The target is a helix-turn-helix DNA binding domain protein from Bongovirus: MAYRIDREGPTPDRNEVGNWIQTLPTALRNLARIARMYTDGGWLVEWHESDRAFTATLAHGHVKVTYRLVTQD

The starting binder is a 118-residue nanobody: EVQLVESGGRLVRTGGSLRLSCAASGSTSSINAMGWFRQAPGKEREVVALILLGSGKTWHADFVKGRFTISRDNAKNTVYLQMNSLKPEDTAVYYCAAFSFDRPRFYWGQGTQVTVSS

Backbone model:
């Protein structure tokens, strides 16, 4: 089973499909590291989907990105 | 790497005007947004204004709306903050920030002091 971290936003041209990661623990650590970079940068980070996705917002939601862990079937 | 250098902070009187500049250099093609933050002594850093470089959309915090304007020089990697009708409450260190969403990196300048006197 492989895992990937995708980014949505803040605009469609800034969407990004991640690289495949072999294990869930590694994928979750990478997701958490990215979320910490946003928190350290002053963004409001909210976790969703049992900690497999987060949103980061700035300027009262005017700038928003979403990161989501995706599993290969 | 990206380097940000702010300039333009100084002492001004209440009601005065000031223009801050932020020059970005280095690997700037990856930058998706730029903005201005400020921090007064003993207070948390707060966002003042943002600009998305792709769309050109801007945002200004309510406490500066109508008084401050963020803008960009497309011919240069430079972002400005025009500050009008300054108040003593605007006294702070102003930081330029740049953000890359593709490879999440946050870049901060060293800060420029703005002091507004009565």
């Amino acid at each position: 089973m492989a895992y990937r971290i995708d980014r949505e936003g803040p605009t469609p041209d800034r969407n990004e499909v991640g690289n495949w990661i072999q294990t869930l623990p590694t994928a979750l650590r990478n997701l958490a590291r990215i979320a910490r970079m946003y928190t350290d940068g002053g963004w409001l980070v909210e976790w969703h989907e049992s900690d497999r996705a987060f949103t980061a917002t700035l300027a009262h939601g005017h700038v928003k990105v979403t990161y989501r862990l995706v599993t290969q079937d | 790497e990206v380097q940000l250098v702010e300039s333009g902070g100084r002492l001004v009187r209440t009601g005065g005007s000031l223009r801050l500049s932020c020059a970005a250099s280095g690997s700037t093609s990856s930058i998706n947004a730029m903005g201005w933050f400020r921090q007064a002594p003993g207070k948390e850093r707060e966002v003042v204004a943002l600009i998305l470089l792709g769309s050109g959309k801007t945002w200004h915090a309510d406490f500066v709306k109508g008084r401050f304007t963020i803008s960009r020089d497309n011919a240069k990697n430079t972002v400005y903050l025009q500050m009008n009708s300054l108040k003593p409450e605007d006294t702070a260190v102003y930081y330029c920030a740049a953000f890359s969403f593709d490879r999440p990196r946050f870049y901060w300048g060293q800060g420029t002091q703005v002091t507004v006197s009565s």

The site combines a helical stretch of the target (Ile34, Met37, Tyr38, Gly41), strand residues such as Arg7, Leu58 and Tyr67, and loops carrying Pro10, Arg14, Glu16 and Trp43. Numbering runs sequentially along each chain rather than by an antibody scheme. All structures and binding effects here come from computation, not experiment. Each mutant is compared with the parent, the best design so far.

F106Y adds a hydroxyl to the binder's Phe106, a CDR3 residue resting against the target's Met37, Tyr38, Gly41 and Trp43. The mutation is predicted to reduce affinity. No reliable pose emerges, but this largely nonpolar patch may have no good partner for a hydroxyl.

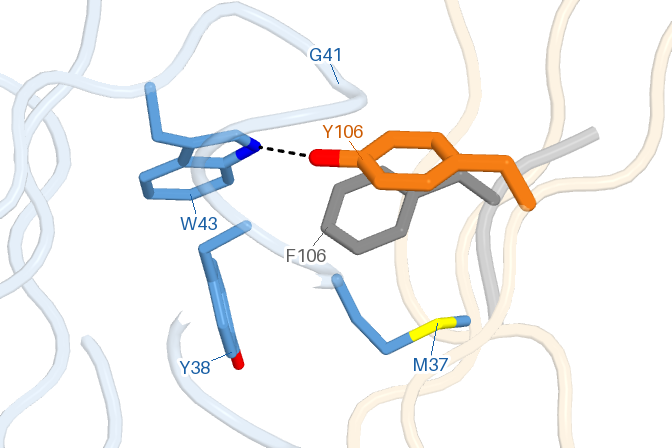
F106Y, with the old side chain in gray, the new one in orange, and the target's Met37, Tyr38, Gly41 and Trp43 in blue. Here and below, any dashes link polar atoms that lie close in one sampled model; the discussion ignores those that don't recur across predictions.

F101Y makes the same swap elsewhere in CDR3. Phe101 nestles among the target's Arg7, Pro10, Tyr38 and Trp43, while its backbone hydrogen-bonds to Arg7 and Tyr67. The mutant is expected to bind worse. Its placement is uncertain, though the pocket may be too snug or too greasy for tyrosine.

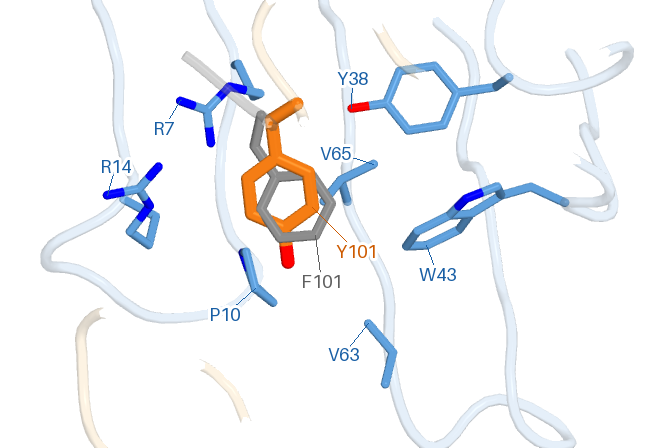
F101Y among target residues including Arg7, Pro10, Tyr38 and Trp43.

L52F enlarges a CDR2 leucine that only grazes the target's Val63. The computed effect is about neutral, and leucine stays. The new ring lies against Pro10 and Val63, but losses elsewhere may cancel that gain: the binder's Trp59 drops its hydrogen bond to target His62, and binder Pro104 leaves target Ile34.

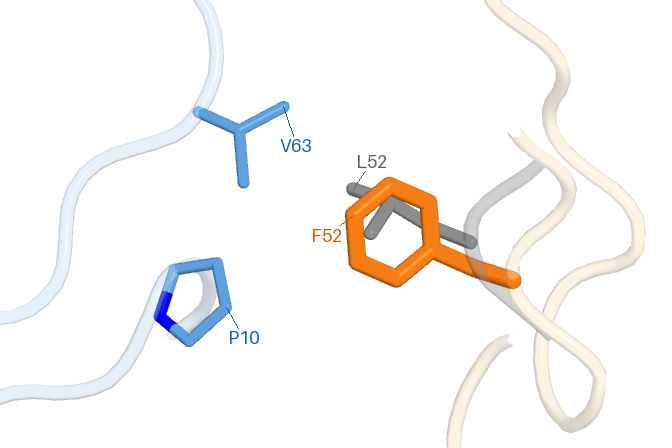
L52F beside the target's Pro10 and Val63.

L50D puts an acid in CDR2, where leucine leans on the target's Leu58 and Val63. In silico, it looks like a downgrade. There is no trustworthy pose to inspect, but burying a charge against two hydrophobic side chains is probably costly.

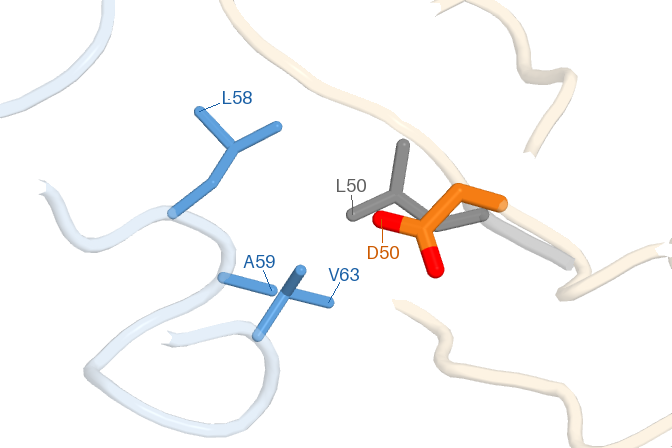
L50D laid onto the parent's pose, near the target's Leu58, Ala59 and Val63.

F101P replaces the binder's ring between target Pro10, Tyr38 and Trp43 with proline. The change seems to hurt predicted binding. The complex is not modelled with confidence; proline would likely fill less of the pocket, and it also restricts a backbone that was making hydrogen bonds.

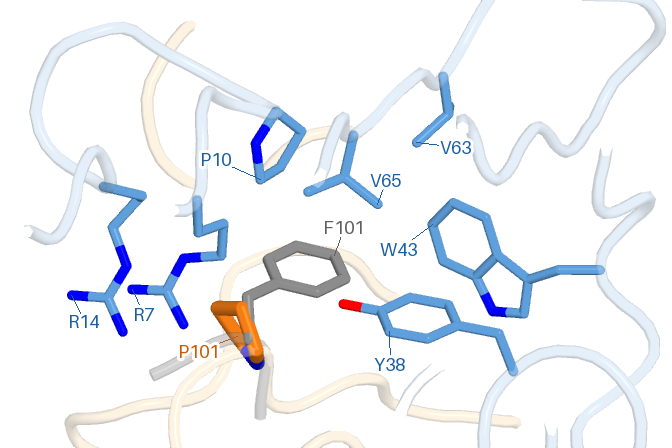
F101P with nearby target residues, including Pro10, Tyr38 and Trp43.

F101K trades the same phenylalanine, which also touches target Arg7, for lysine. Modelled affinity falls. No clear pose results, but a flexible, positive chain seems a poor substitute for a flat ring among aromatics and an arginine.

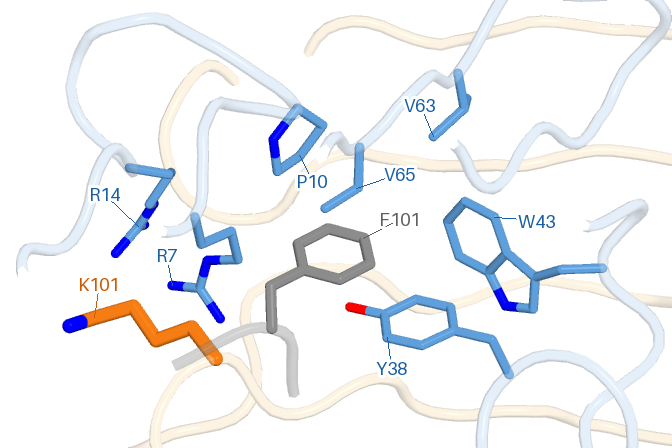
F101K surrounded by target residues including Arg7, Arg14, Tyr38 and Trp43.

F101D brings the opposite charge to that spot beside the target's Arg7. This mutant, too, is predicted to bind less well, and its geometry is unresolved. Since neither charge suits the position, it probably depends on nonpolar shape.

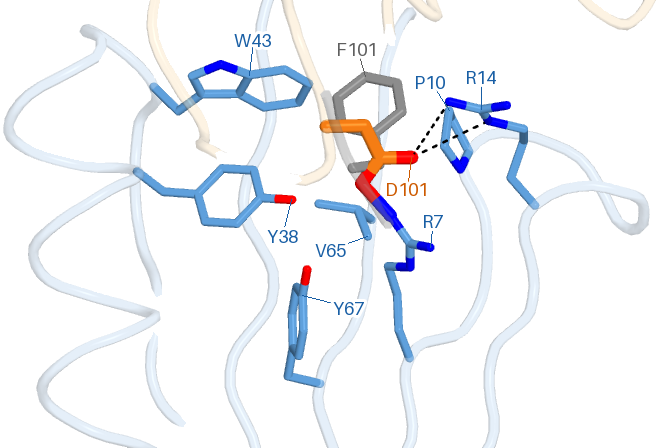
F101D near target residues including Arg7, Arg14, Trp43 and Tyr67.

F106Q swaps the CDR3 ring lying on the target's helix and Trp43 for a polar amide. The calculated effect is unfavorable. Without a dependable structure, lost hydrophobic packing is only a plausible explanation.

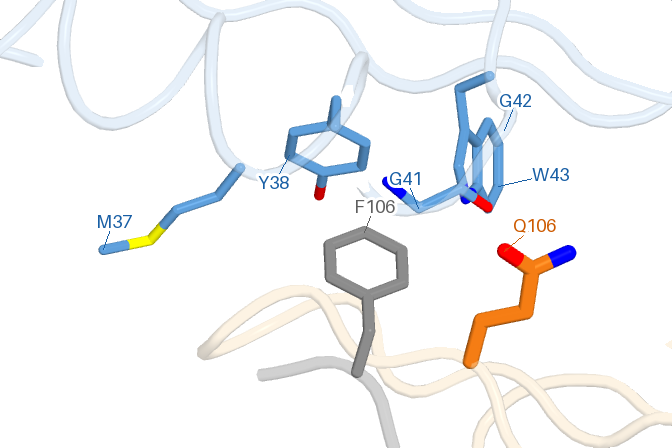
F106Q against the target's Met37, Tyr38, Gly41, Gly42 and Trp43.

D102N neutralizes a CDR3 aspartate that forms a salt bridge with the target's Arg7 but also sits near its negative Glu16. Computationally it looks like a wash, so the parent is unchanged. The pose is uncertain, but removing an attraction and a repulsion together could balance out.

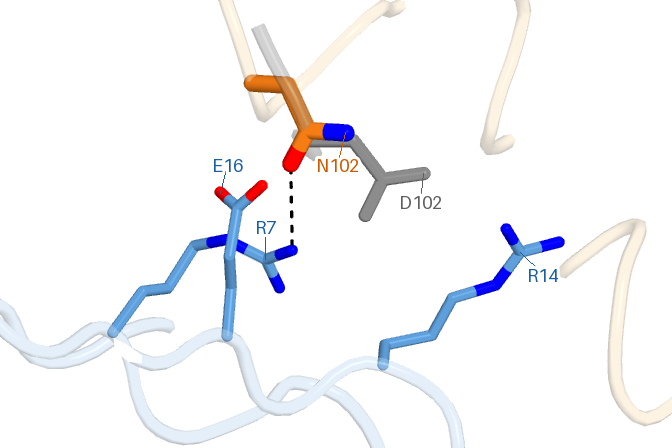
D102N near the target's Arg7, Arg14 and Glu16.

N32D places a negative charge in CDR1, where asparagine rests against the target's Arg14. The change is predicted to help, and this mutant becomes the parent. Asp32 keeps the packing and adds a salt bridge to Arg14. The two side chains are nearly the same shape, so charge is the likely source of the gain.

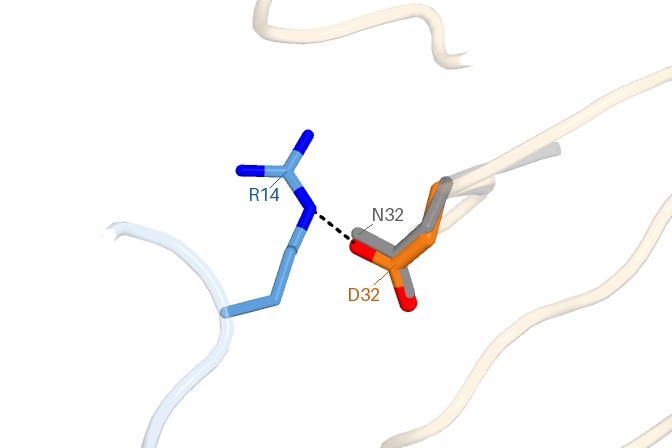
N32D beside the target's Arg14.

D102R reverses the charge of the binder's Asp102, between the target's Arg7 and Glu16. Predicted affinity rises, and the mutation is carried forward. Arg102 only brushes those two residues in this model, so direct contacts explain little. A longer-range attraction to Glu16, which neutral asparagine could not offer, may contribute.

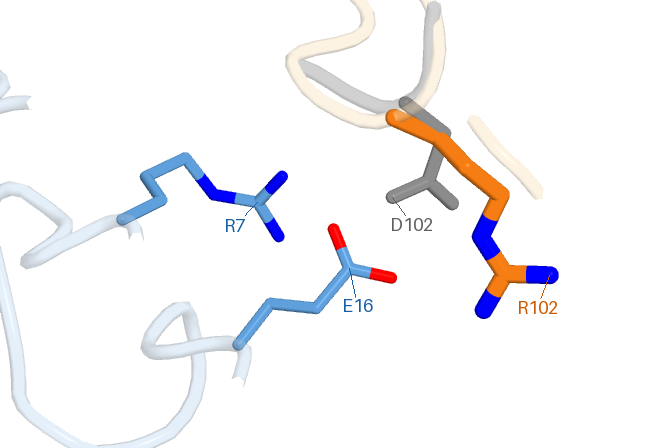
D102R with the target's Arg7 and Glu16.

P104W puts tryptophan in place of a CDR3 proline that sits on the target's Ile34, Met37 and Tyr38. The mutant is expected to bind far worse. Trp104 retains Ile34 and Met37 but loses Tyr38, and the binder's Phe101 loses its backbone hydrogen bond to target Tyr67. Extra bulk, or the loss of proline's rigidity, may distort the loop.

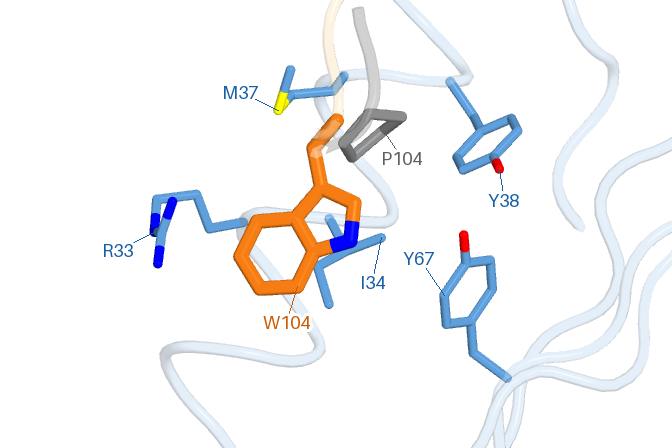
P104W near target residues including Ile34, Met37, Tyr38 and Tyr67.

L53E changes a CDR2 leucine that hardly reaches the target's Arg14. The computed effect is favorable, and Glu53 joins the parent. Its new contact with Arg14 is a backbone hydrogen bond rather than a salt bridge, although extra negative charge near that arginine may also help.

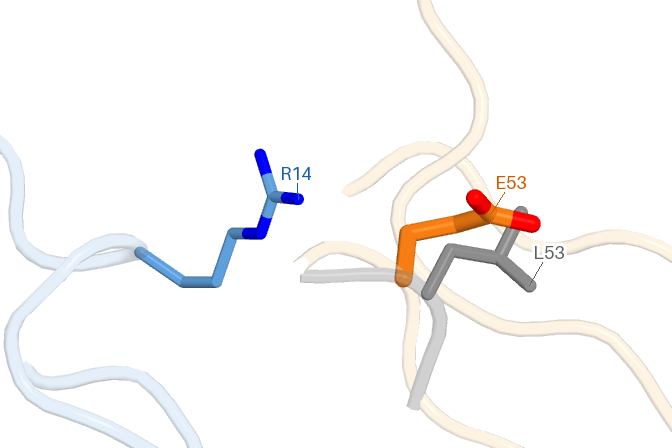
L53E beside the target's Arg14.

A33L lengthens a CDR1 alanine that has no lasting contact with the target. In silico it looks like an upgrade, and it is kept. Leu33 meets target Trp43, plausibly filling spare hydrophobic space. Its neighbors adjust: binder Phe99 trades target Leu58 for Tyr38, binder Phe101 gains packing against Arg14 but loses its backbone bond to Arg7, and binder Leu50 lets go of Val63.

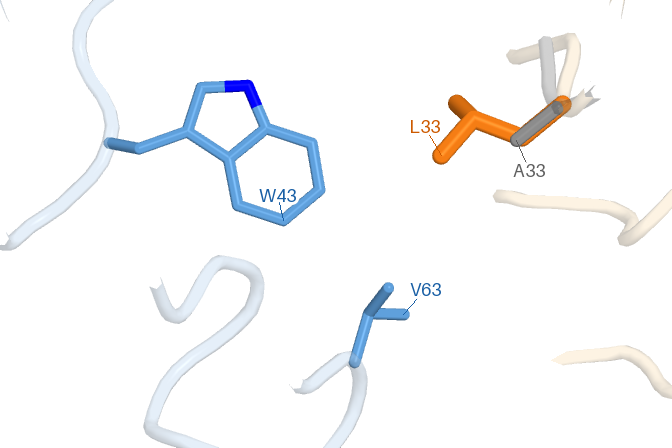
A33L with the target's Trp43 and Val63.

F106E puts an acid in place of the binder's Phe106, which now rests only on target Gly41. The change seems to hurt predicted binding badly. Glu106 hydrogen-bonds to the Gly41 backbone, and CDR3 recovers contacts with target Arg7 and Ile34. However, the binder loses the hydrogen bonds from Glu53 to Arg14 and from Trp59 to His62, along with Phe99's packing against Tyr38. As with tyrosine and glutamine, added polarity appears unwelcome here.

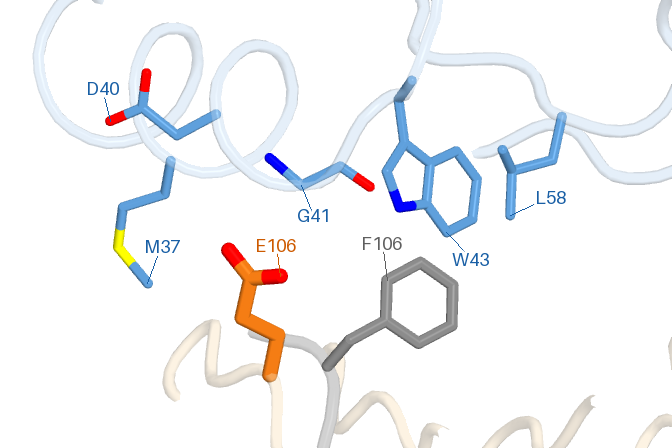
F106E among the target's Met37, Asp40, Gly41, Trp43 and Leu58.

F99K substitutes lysine for a CDR3 ring touching the target's Tyr38 and Trp43. Modelled affinity drops sharply. No convincing pose is found, but exchanging aromatic packing for a partly buried charge is a likely cause.

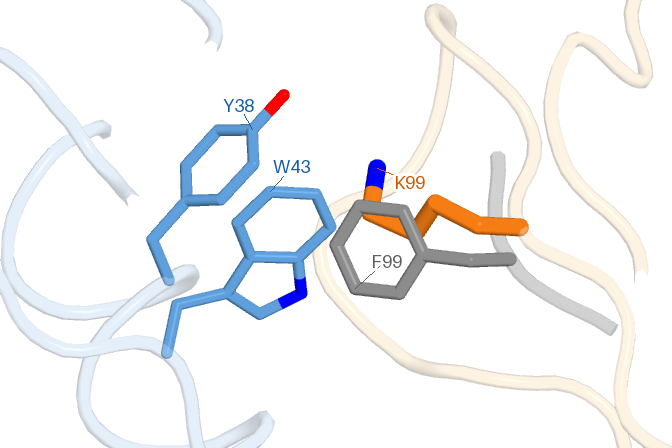
F99K beside the target's Tyr38 and Trp43.

D32S removes the CDR1 carboxylate that pairs with the target's Arg14. The mutant is predicted to bind much worse. Ser32 still touches Arg14, but the salt bridge is gone. Binder Phe101 switches its backbone bond from Tyr67 to Arg7, and new packing by binder Val47 on Ala59 and Phe106 on Trp43 apparently cannot compensate. Together with N32D, this suggests that charge is what counts at position 32.

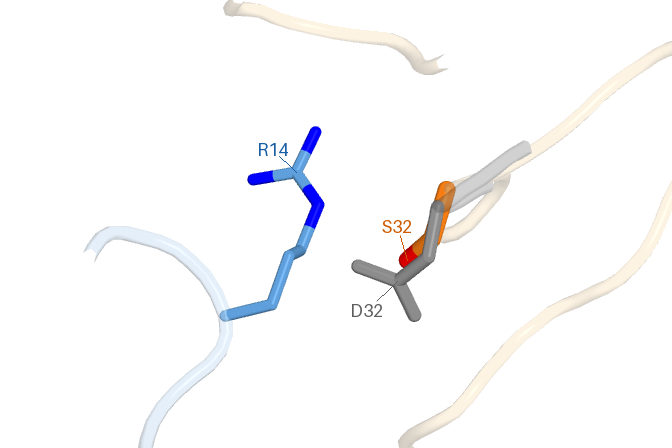
D32S next to the target's Arg14.

The best design overall carries N32D+A33L+L53E+D102R, and is predicted to bind far better than the start: EVQLVESGGRLVRTGGSLRLSCAASGSTSSIDLMGWFRQAPGKEREVVALILEGSGKTWHADFVKGRFTISRDNAKNTVYLQMNSLKPEDTAVYYCAAFSFRRPRFYWGQGTQVTVSS

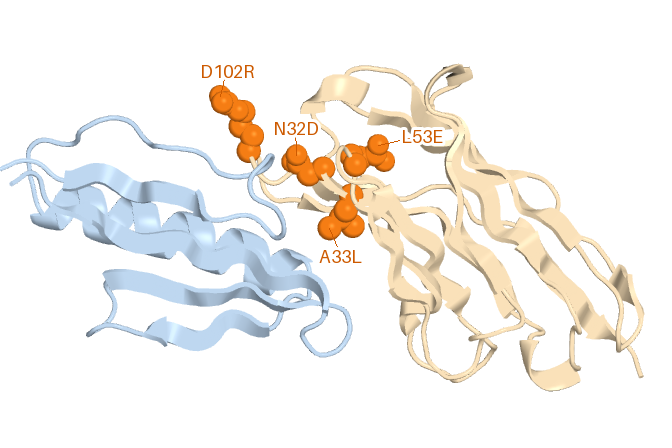
The final complex, with the target in pale blue, the binder in pale orange, and the side chains that differ from the start as orange spheres.

For this target, the predictions favor a hydrophobic core with matched charges around it. The core needs phenylalanine at binder positions 99 and 101 against the target's Tyr38 and Trp43, compact Pro104 and nonpolar Phe106 along the helix, and leucines at 33 and 50 on Trp43 and Leu58. The binder's Trp59 also contacts Ala59 and His62, though no mutant tests it.

Around that core, the models prefer acids at binder positions 32 and 53, near the target's Arg14, and arginine at 102, which forms a salt bridge with Glu16 in the confidently modelled final complex. They argue against charge at 50, 99, 101 or 106, even an added hydroxyl at the latter two, tryptophan at 104, and giving up the acid at 32.